The target is the bacterial small ribosomal subunit protein bS16.

Target sequence: MAVKIRLQRFGKKKQPFYRIVVADSREPRDGKYIESVGWYNPLPEPMQIEIKEDRVIHWLKKGAIPTDTVKALLRRKGIWLKWSLMKQGKDEAFIQAEYEKWLQLQVNREKREKEKKERSRLRKKQKKESGSEQGEAPSQEG

Starting minibinder sequence: MTRKEIKEEIERLERAIKFLKKEKSSKLDPYWDMLDSGKLSRDEMKEVYKIQMPIAAYYNKRIIPLQREVRELEGLLQ

Modelled complex:
């Protein structure tokens, strides 16, 4: 028996929205599913991810296989870290301690991502100004 | 702030977060149940998500800043 945790696209073209479902792997992508365990809206900043952690962990314990995309969402929410430690046989106290460490790293990661985005935006602004000046000058001279 | 004041504020924030998460679940669970009922068409499921998403956003908008503040205060206690 192969049970998957996968995304189902629910939005329109250019307005993607995904629900996160548990389904039999034999079912079509848009077919019948066993349980809704979340949704993912990639458009807003920050992106919106809603996951029922207890239900996902339940299905993982039953052998459900998340797709790579779902696994990435689970990693982003810290759920995959908890699951990975559970699979190693770690007790709840150890898992909670590791999760707390991970949360602290998210504060630092968020700061670094902000700085990276600011530098990228400044480079694009400088590149756009240089490119516009170069492209306009050669075309005008003809 | 003193270390005692920081620890007390963390505890206050964690209680508020717990309450909001419980209330969020109480508000959202009926809609999760409807989605899993097997009785909704695709269009009806879209309408449920349209109701559910603003509710989740309301609670997340209140919860996430509190969680961020807790993490910042915990950093001060290192």
């Amino acid at each position: 028996m192969a049970v998957k945790i996968r995304l189902q696209r629910f939005g329109k073209k250019k307005q993607p929205f995904y629900r996160i479902v548990v389904a039999d792997s034999r079912e079509p992508r848009d077919g019948k599913y066993i349980e809704s365990v979340g949704w993912y809206n990639p458009l807003p900043e920050p992106m919106q991810i809603e996951i029922k952690e207890d239900r996902v962990i339940h299905w993982l314990k039953k052998g459900a296989i998340p797709t790579d995309t779902v696994k990435a969402l689970l990693r982003r929410k810290g759920i995959w870290l908890k699951w990975s430690l559970m699979k190693q046989g770690k007790d709840e106290a150890f898992i909670q301690a590791e999760y707390e460490k991970w949360l602290q790293l998210q504060v630092n990661r968020e700061k670094r991502e902000k700085e990276k985005k600011e530098r990228s935006r400044l480079r694009k602004k400088q590149k756009k100004e240089s490119g516009s000046e170069q492209g306009e000058a050669p075309s005008q001279e003809g | 702030m003193t270390r005692k004041e920081i620890k007390e504020e963390i505890e206050r924030l964690e209680r508020a977060i717990k309450f909001l998460k419980k209330e969020k679940s109480s508000k959202l669970d009926p809609y999760w149940d409807m989605l899993d009922s097997g009785k909704l068409s695709r269009d009806e499921m879209k309408e449920v998500y349209k109701i559910q998403m603003p509710i989740a956003a309301y609670y997340n908008k209140r919860i996430i800043p509190l969680q961020r503040e807790v993490r910042e205060l915990e950093g001060l206690l290192q």

Every structure and binding effect described here is a computational prediction, not a measurement.

## M53→Y and A56→D

In the binder's second helix, M53 rests against the target's F17 and W39, and A56 also touches W39. Relative to the starting design, M53→Y with A56→D makes the predicted interaction weaker.

The variant cannot be placed reliably on the target. A bulky tyrosine may crowd these aromatic rings, or aspartate may bring a charge where water cannot easily reach it, but the two effects cannot be separated. The starting design remains the current lead.

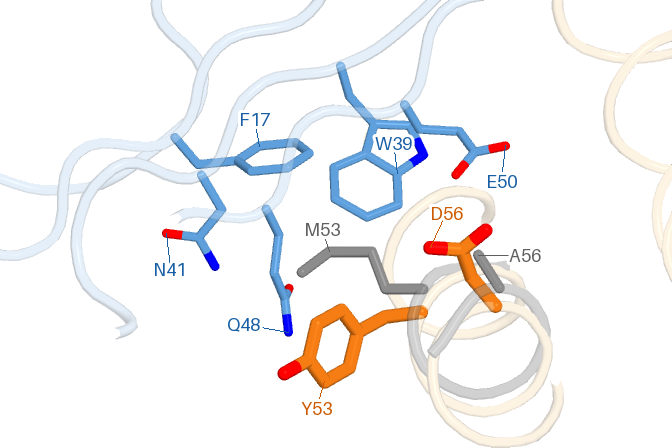
M53→Y and A56→D laid onto the earlier pose near target F17 and W39, with old side chains gray, new ones orange and target residues blue. Each close-up shows one of several predicted models, with close polar atoms joined by dashes; the description keeps to bonds found in a majority of the models.

## N60→L and E74→D

The binder's N60 hydrogen-bonds to target E50, while its E74 sits near the similarly charged target E100. The bottom line on N60→L with E74→D is much poorer predicted binding.

No dependable binding arrangement emerges. Leucine's side chain cannot hydrogen-bond to E50, and aspartate keeps the negative charge, so the pair plausibly gives up an attraction without removing a repulsion.

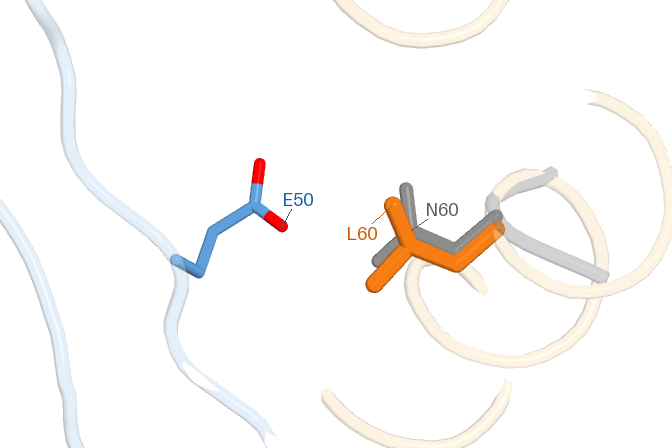
N60→L laid onto the earlier pose beside target E50.

## E74→A

This mutation trims away the second-helix glutamate that faces target E100. The predicted call on E74→A is no real difference.

Alanine makes no consistent contact with the target. Simply removing the like charge seems to be worth little, and the current lead keeps E74.

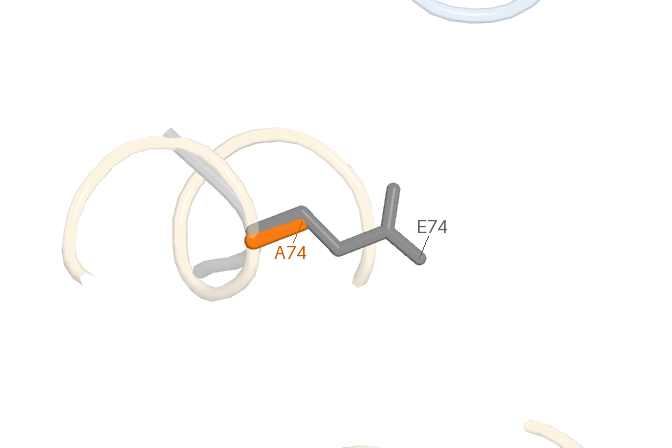
E74→A, with the old binder laid onto the new pose and no target residue close enough to draw.

## K46→L

K46, in the binder's second helix, leans on target F10. K46→L is predicted to be neutral for binding.

Leucine touches F10 too, which suggests that the ring mainly needs some hydrocarbon beside it, something lysine's long stem already supplies. Elsewhere, binder Q52 gains a hydrogen bond to target W39, and binder D36 loses one to target S36. The mutation is not kept.

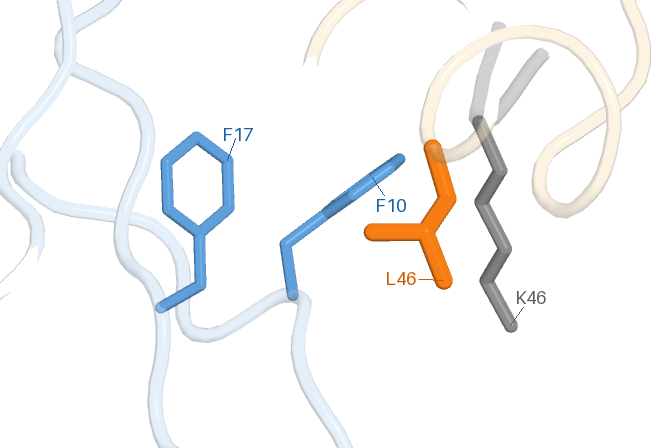
K46→L with target F10 and F17.

## Y49→E

The binder's Y49 reaches from the second helix into a cluster formed by target F10, F17, R19 and W39. In the prediction, Y49→E falls far short of the current lead.

The variant's position on the target is uncertain. Glutamate could in principle pair with R19, but it probably cannot replace a broad ring among aromatic neighbors, where burying a charge is costly.

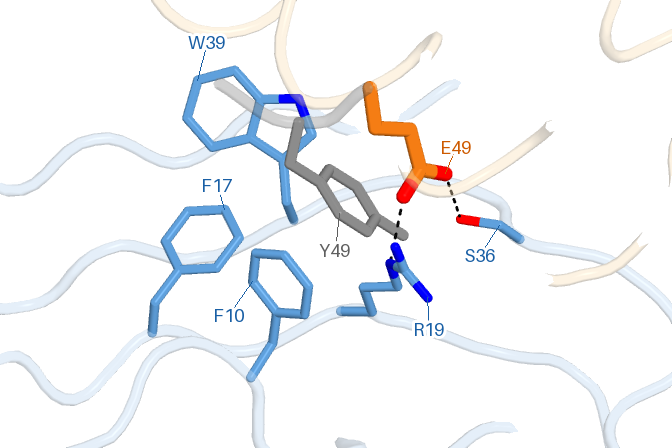
Y49→E among target F10, F17, R19, S36 and W39.

## R71→K

Near the end of the binder's second helix, R71 lies against L103 and V107 on a target helix and makes a backbone hydrogen bond with target Q104. As a result of R71→K, predicted affinity decreases.

There is no trustworthy complex to inspect. Since lysine keeps the positive charge, the shape or hydrogen-bonding pattern of the side chain likely matters here.

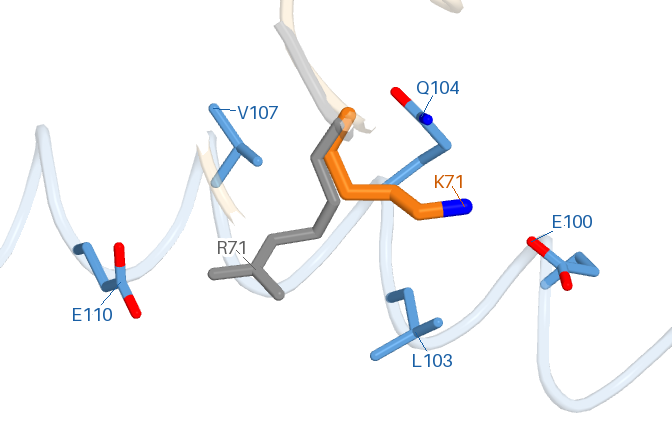
R71→K laid onto the earlier pose near target L103, Q104 and V107.

## L28→E and R42→M

L28, in the binder's first helix, only grazes target E50. R42, in its second, touches target F10 and hydrogen-bonds to the backbone of target R9. Relative to the current lead, L28→E with R42→M weakens the modelled interaction.

The new contacts are unresolved. Glutamate may repel E50, and methionine cannot donate arginine's hydrogen bond, so either could be responsible. The starting design still leads.

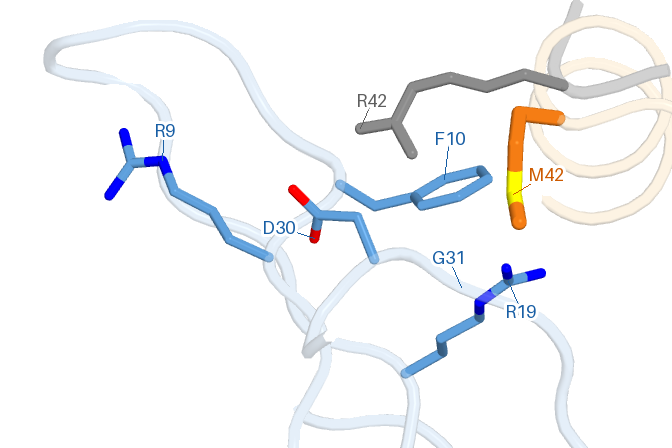
R42→M laid onto the earlier pose near target R9, F10 and R19.

## M45→Q and R71→Q

M45, in the binder's second helix, nestles against target F10, R19 and Y33, while R71 meets target L103, Q104 and V107. The bottom line on M45→Q with R71→Q is improved predicted binding, and this variant becomes the current lead.

Q45 stays against F10 and adds a hydrogen bond to R19. Q71 still covers L103 and V107 and hydrogen-bonds to the backbone of Q104. Target S36 also gains a hydrogen bond from binder Y49 and loses one from binder D36. Glutamine may suit these mixed surfaces by offering a hydrocarbon stem with a neutral, polar tip, though neither mutation can be credited alone.

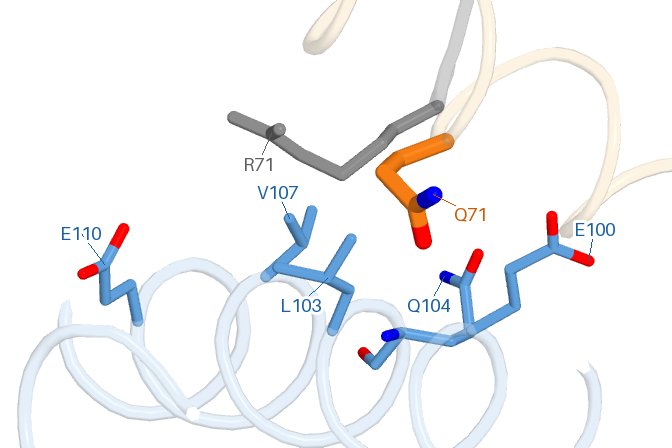
R71→Q with target E100, L103, Q104, V107 and E110.

## D36→M

D36, in the binder's first helix, hydrogen-bonds to the backbone of target S36 and presses against target E35 despite their shared charge. The computed call on D36→M is far worse.

The variant finds no convincing fit. Methionine removes the repulsion but also the side chain's ability to make that hydrogen bond, which suggests that the polar link to the target strand matters more.

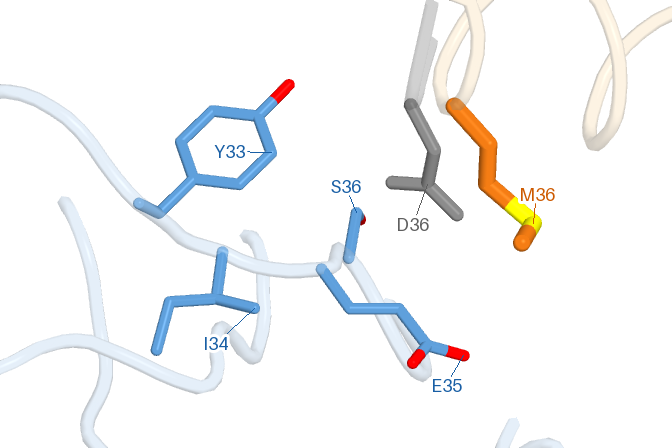
D36→M beside target Y33, I34, E35 and S36.

## Q45→L and Q71→W

Binder Q45 touches target F10 and hydrogen-bonds to R19, while binder Q71 lies on target L103 and V107 and bonds to the Q104 backbone. Q45→L with Q71→W is predicted to be strongly unfavorable for binding.

The complex is too uncertain to read. Leucine gives up the polar tip that meets R19, and tryptophan may be too large for its site, but their shares of the loss are unknown.

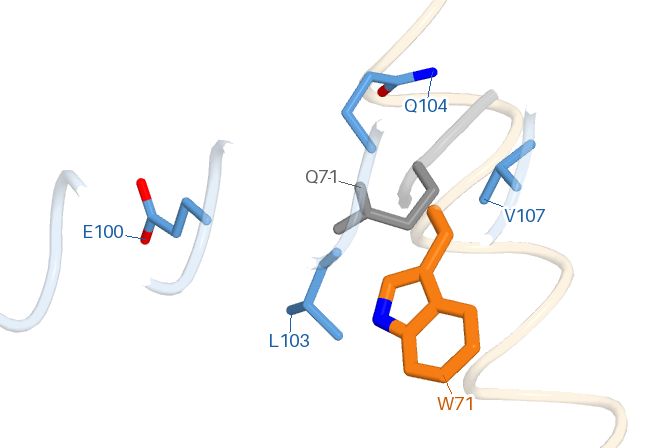
Q71→W near target E100, L103, Q104 and V107.

## Q45→A and Q52→W

This variant changes Q45, the partner of target F10 and R19, and Q52, which sits against target W39 two turns along the same binder helix. Q45→A with Q52→W underperforms the current lead by a wide predicted margin.

No clear placement results. Alanine is presumably too short to reach R19, while tryptophan could collide with W39. Both glutamines stay.

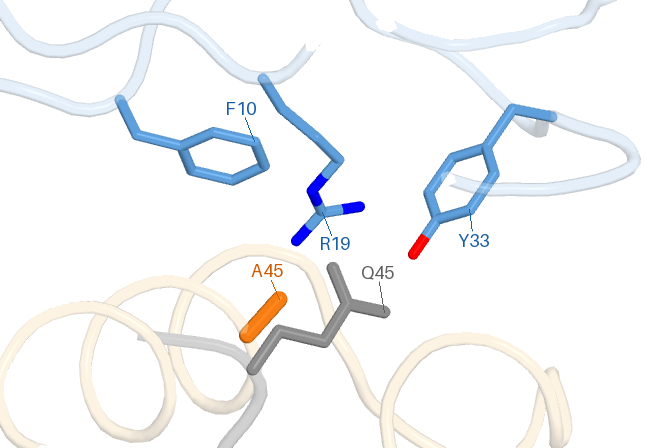
Q45→A with target F10, R19 and Y33.

## K46→V

Here a short, branched side chain replaces the binder lysine resting on target F10. After K46→V, predicted affinity holds.

Valine keeps the F10 contact, and binder R68 picks up one with target V107. Lysine, leucine and valine all seem to give F10 enough nonpolar surface. The current lead retains K46.

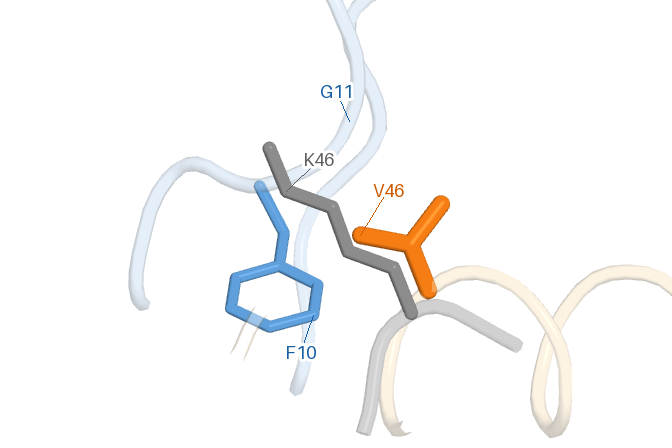
K46→V beside target F10 and G11.

## D36→Y

An aromatic ring now replaces the binder aspartate that touches target E35 and bonds to the S36 backbone. Relative to the current lead, D36→Y makes the predicted interaction much weaker.

As with methionine, the binder has no well-defined position. Tyrosine can hydrogen-bond, but its hydroxyl sits much farther out, so this site probably needs a short polar group.

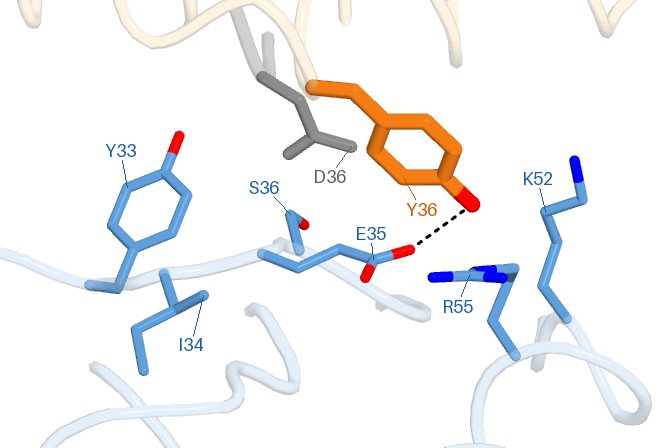
D36→Y near target Y33, E35, S36, K52 and R55.

## E74→K

This mutation reverses the charge of binder E74, which lies close to target E100. The bottom line on E74→K is better predicted binding, and it joins the current lead.

K74 forms a salt bridge with E100. Alanine at this position changes little, so the gain likely comes from creating an attraction more than from relieving a repulsion.

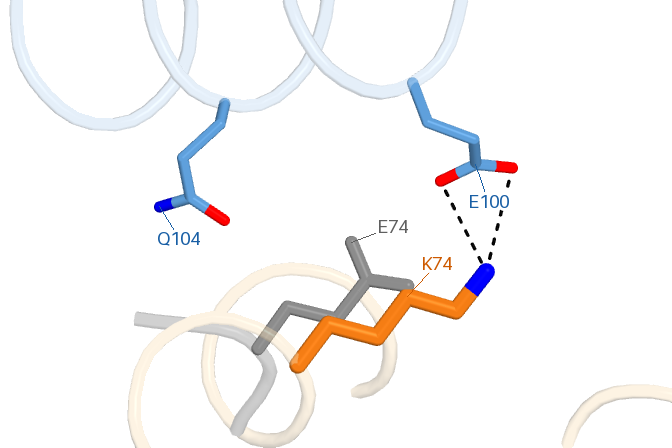
E74→K with target E100 and Q104.

## L28→Y

L28, in the binder's first helix, makes only glancing contact with target E50. The predicted call on L28→Y is worse.

Tyrosine lies against E50 and hydrogen-bonds to both it and target W39, while binder A56 and R68 gain contacts with target E50 and E110, respectively. However, binder W32 loses target V37, and binder D36 loses both target E35 and its bond to the S36 backbone. The larger ring may shift the first helix, trading away more than it adds. L28 stays.

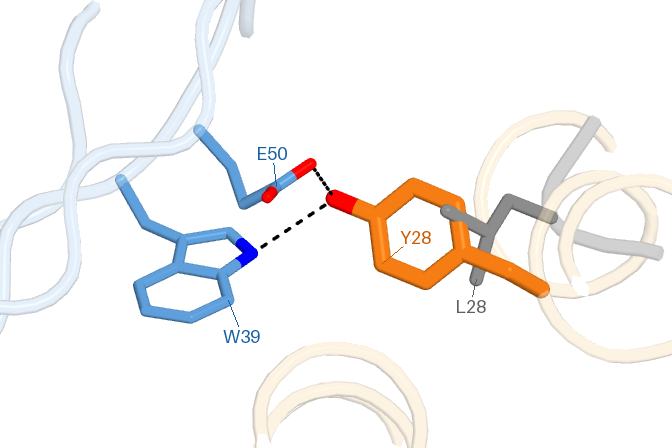
L28→Y with target W39 and E50.

## D36→N

Binder D36 still holds the backbone of target S36 while sitting beside the negative E35. D36→N is predicted to be favorable for binding and is carried forward.

N36 keeps the backbone hydrogen bond and touches both E35 and S36. Further hydrogen bonds appear from binder Q45 to target Y33 and from binder Q52 to target W39. Unlike methionine or tyrosine, asparagine sheds the charge while preserving aspartate's size and polar reach, which probably explains the difference.

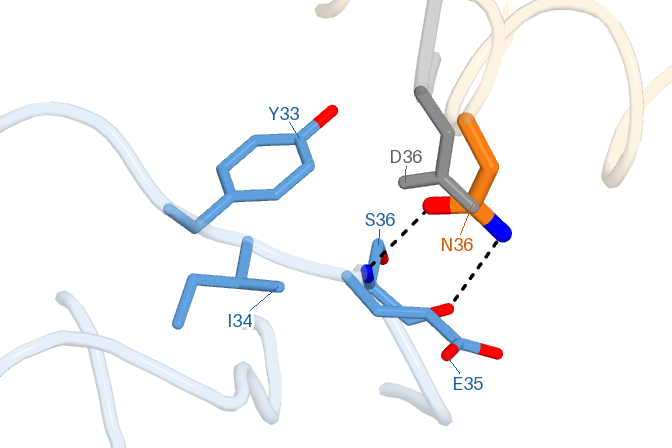
D36→N beside target Y33, I34, E35 and S36.

## G75→A

G75, near the binder's C-terminus, just brushes target Q104. G75→A roughly matches the current lead in predicted binding.

Alanine's contact with Q104 is similarly faint. It generally suits a helix better than glycine, but the extra methyl group seems to offer this interface little and is not kept.

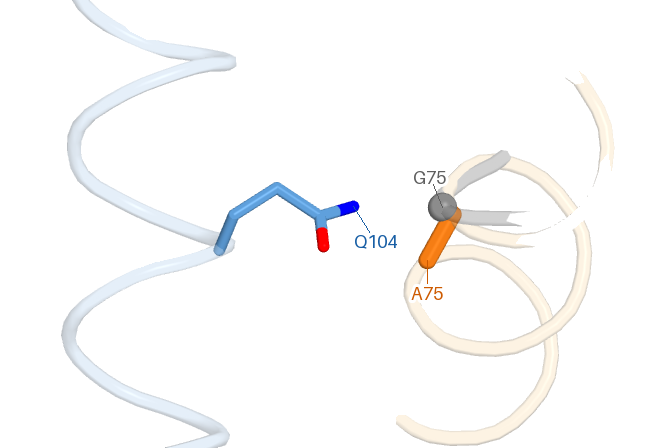
G75→A near target Q104.

## Y49→W and Q52→N

Binder Y49 sits among target F10, F17, R19 and W39 and hydrogen-bonds to S36, while binder Q52 hydrogen-bonds to W39. As a result of Y49→W with Q52→N, expected affinity decreases.

W49 keeps the same neighbors but loses the S36 bond, and the shorter N52 hardly reaches W39. Either missing hydrogen bond could account for the drop, and neither mutation is adopted.

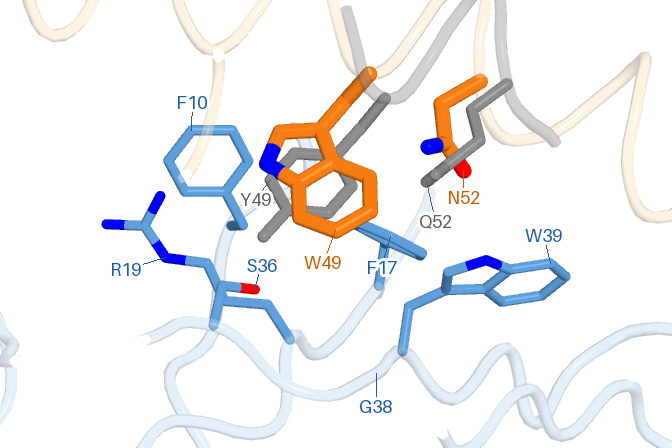
Y49→W and Q52→N among target F10, F17, R19, S36 and W39.

## The resulting design

The best design overall carries D36→N, M45→Q, R71→Q and E74→K. It is predicted to bind far better than the start, with a confidently modelled interface.

Final sequence: MTRKEIKEEIERLERAIKFLKKEKSSKLDPYWDMLNSGKLSRDEQKEVYKIQMPIAAYYNKRIIPLQREVQELKGLLQ

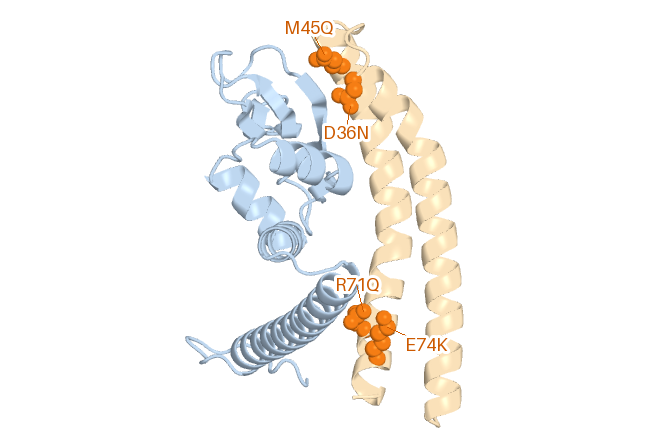
The final complex, with the target pale blue, the binder pale orange and side chains that differ from the start as orange spheres.

## What bS16 wants from a binder

The predictions favor a nonpolar core over the target's F10, F17 and W39. Binder Y49 is central, pairing an aromatic ring with a hydrogen bond to target S36, and binder W32, M53 and the small A56 fill in around it. Binder position 46 is more forgiving, accepting lysine, leucine or valine.

Around that core, they favor neutral polar side chains of suitable length. Binder N36 meets the target's S36 backbone, Q45 meets R19 and Y33, Q52 meets W39, and N60 meets E50. On the target helix, binder Q71 covers L103 and V107 and, in the final model, hydrogen-bonds to E100. Positive residues complete the rim, with binder K24, R68 and K74 pairing with target E50, E110 and E100, respectively. Of the retained mutations, only N36 and K74 show a benefit in isolation.

The predictions argue against glutamate at binder position 49, long or bulky residues at 36, lysine at 71, and tyrosine at 28, where new contacts come at the expense of the binder's hold on the target strand around S36.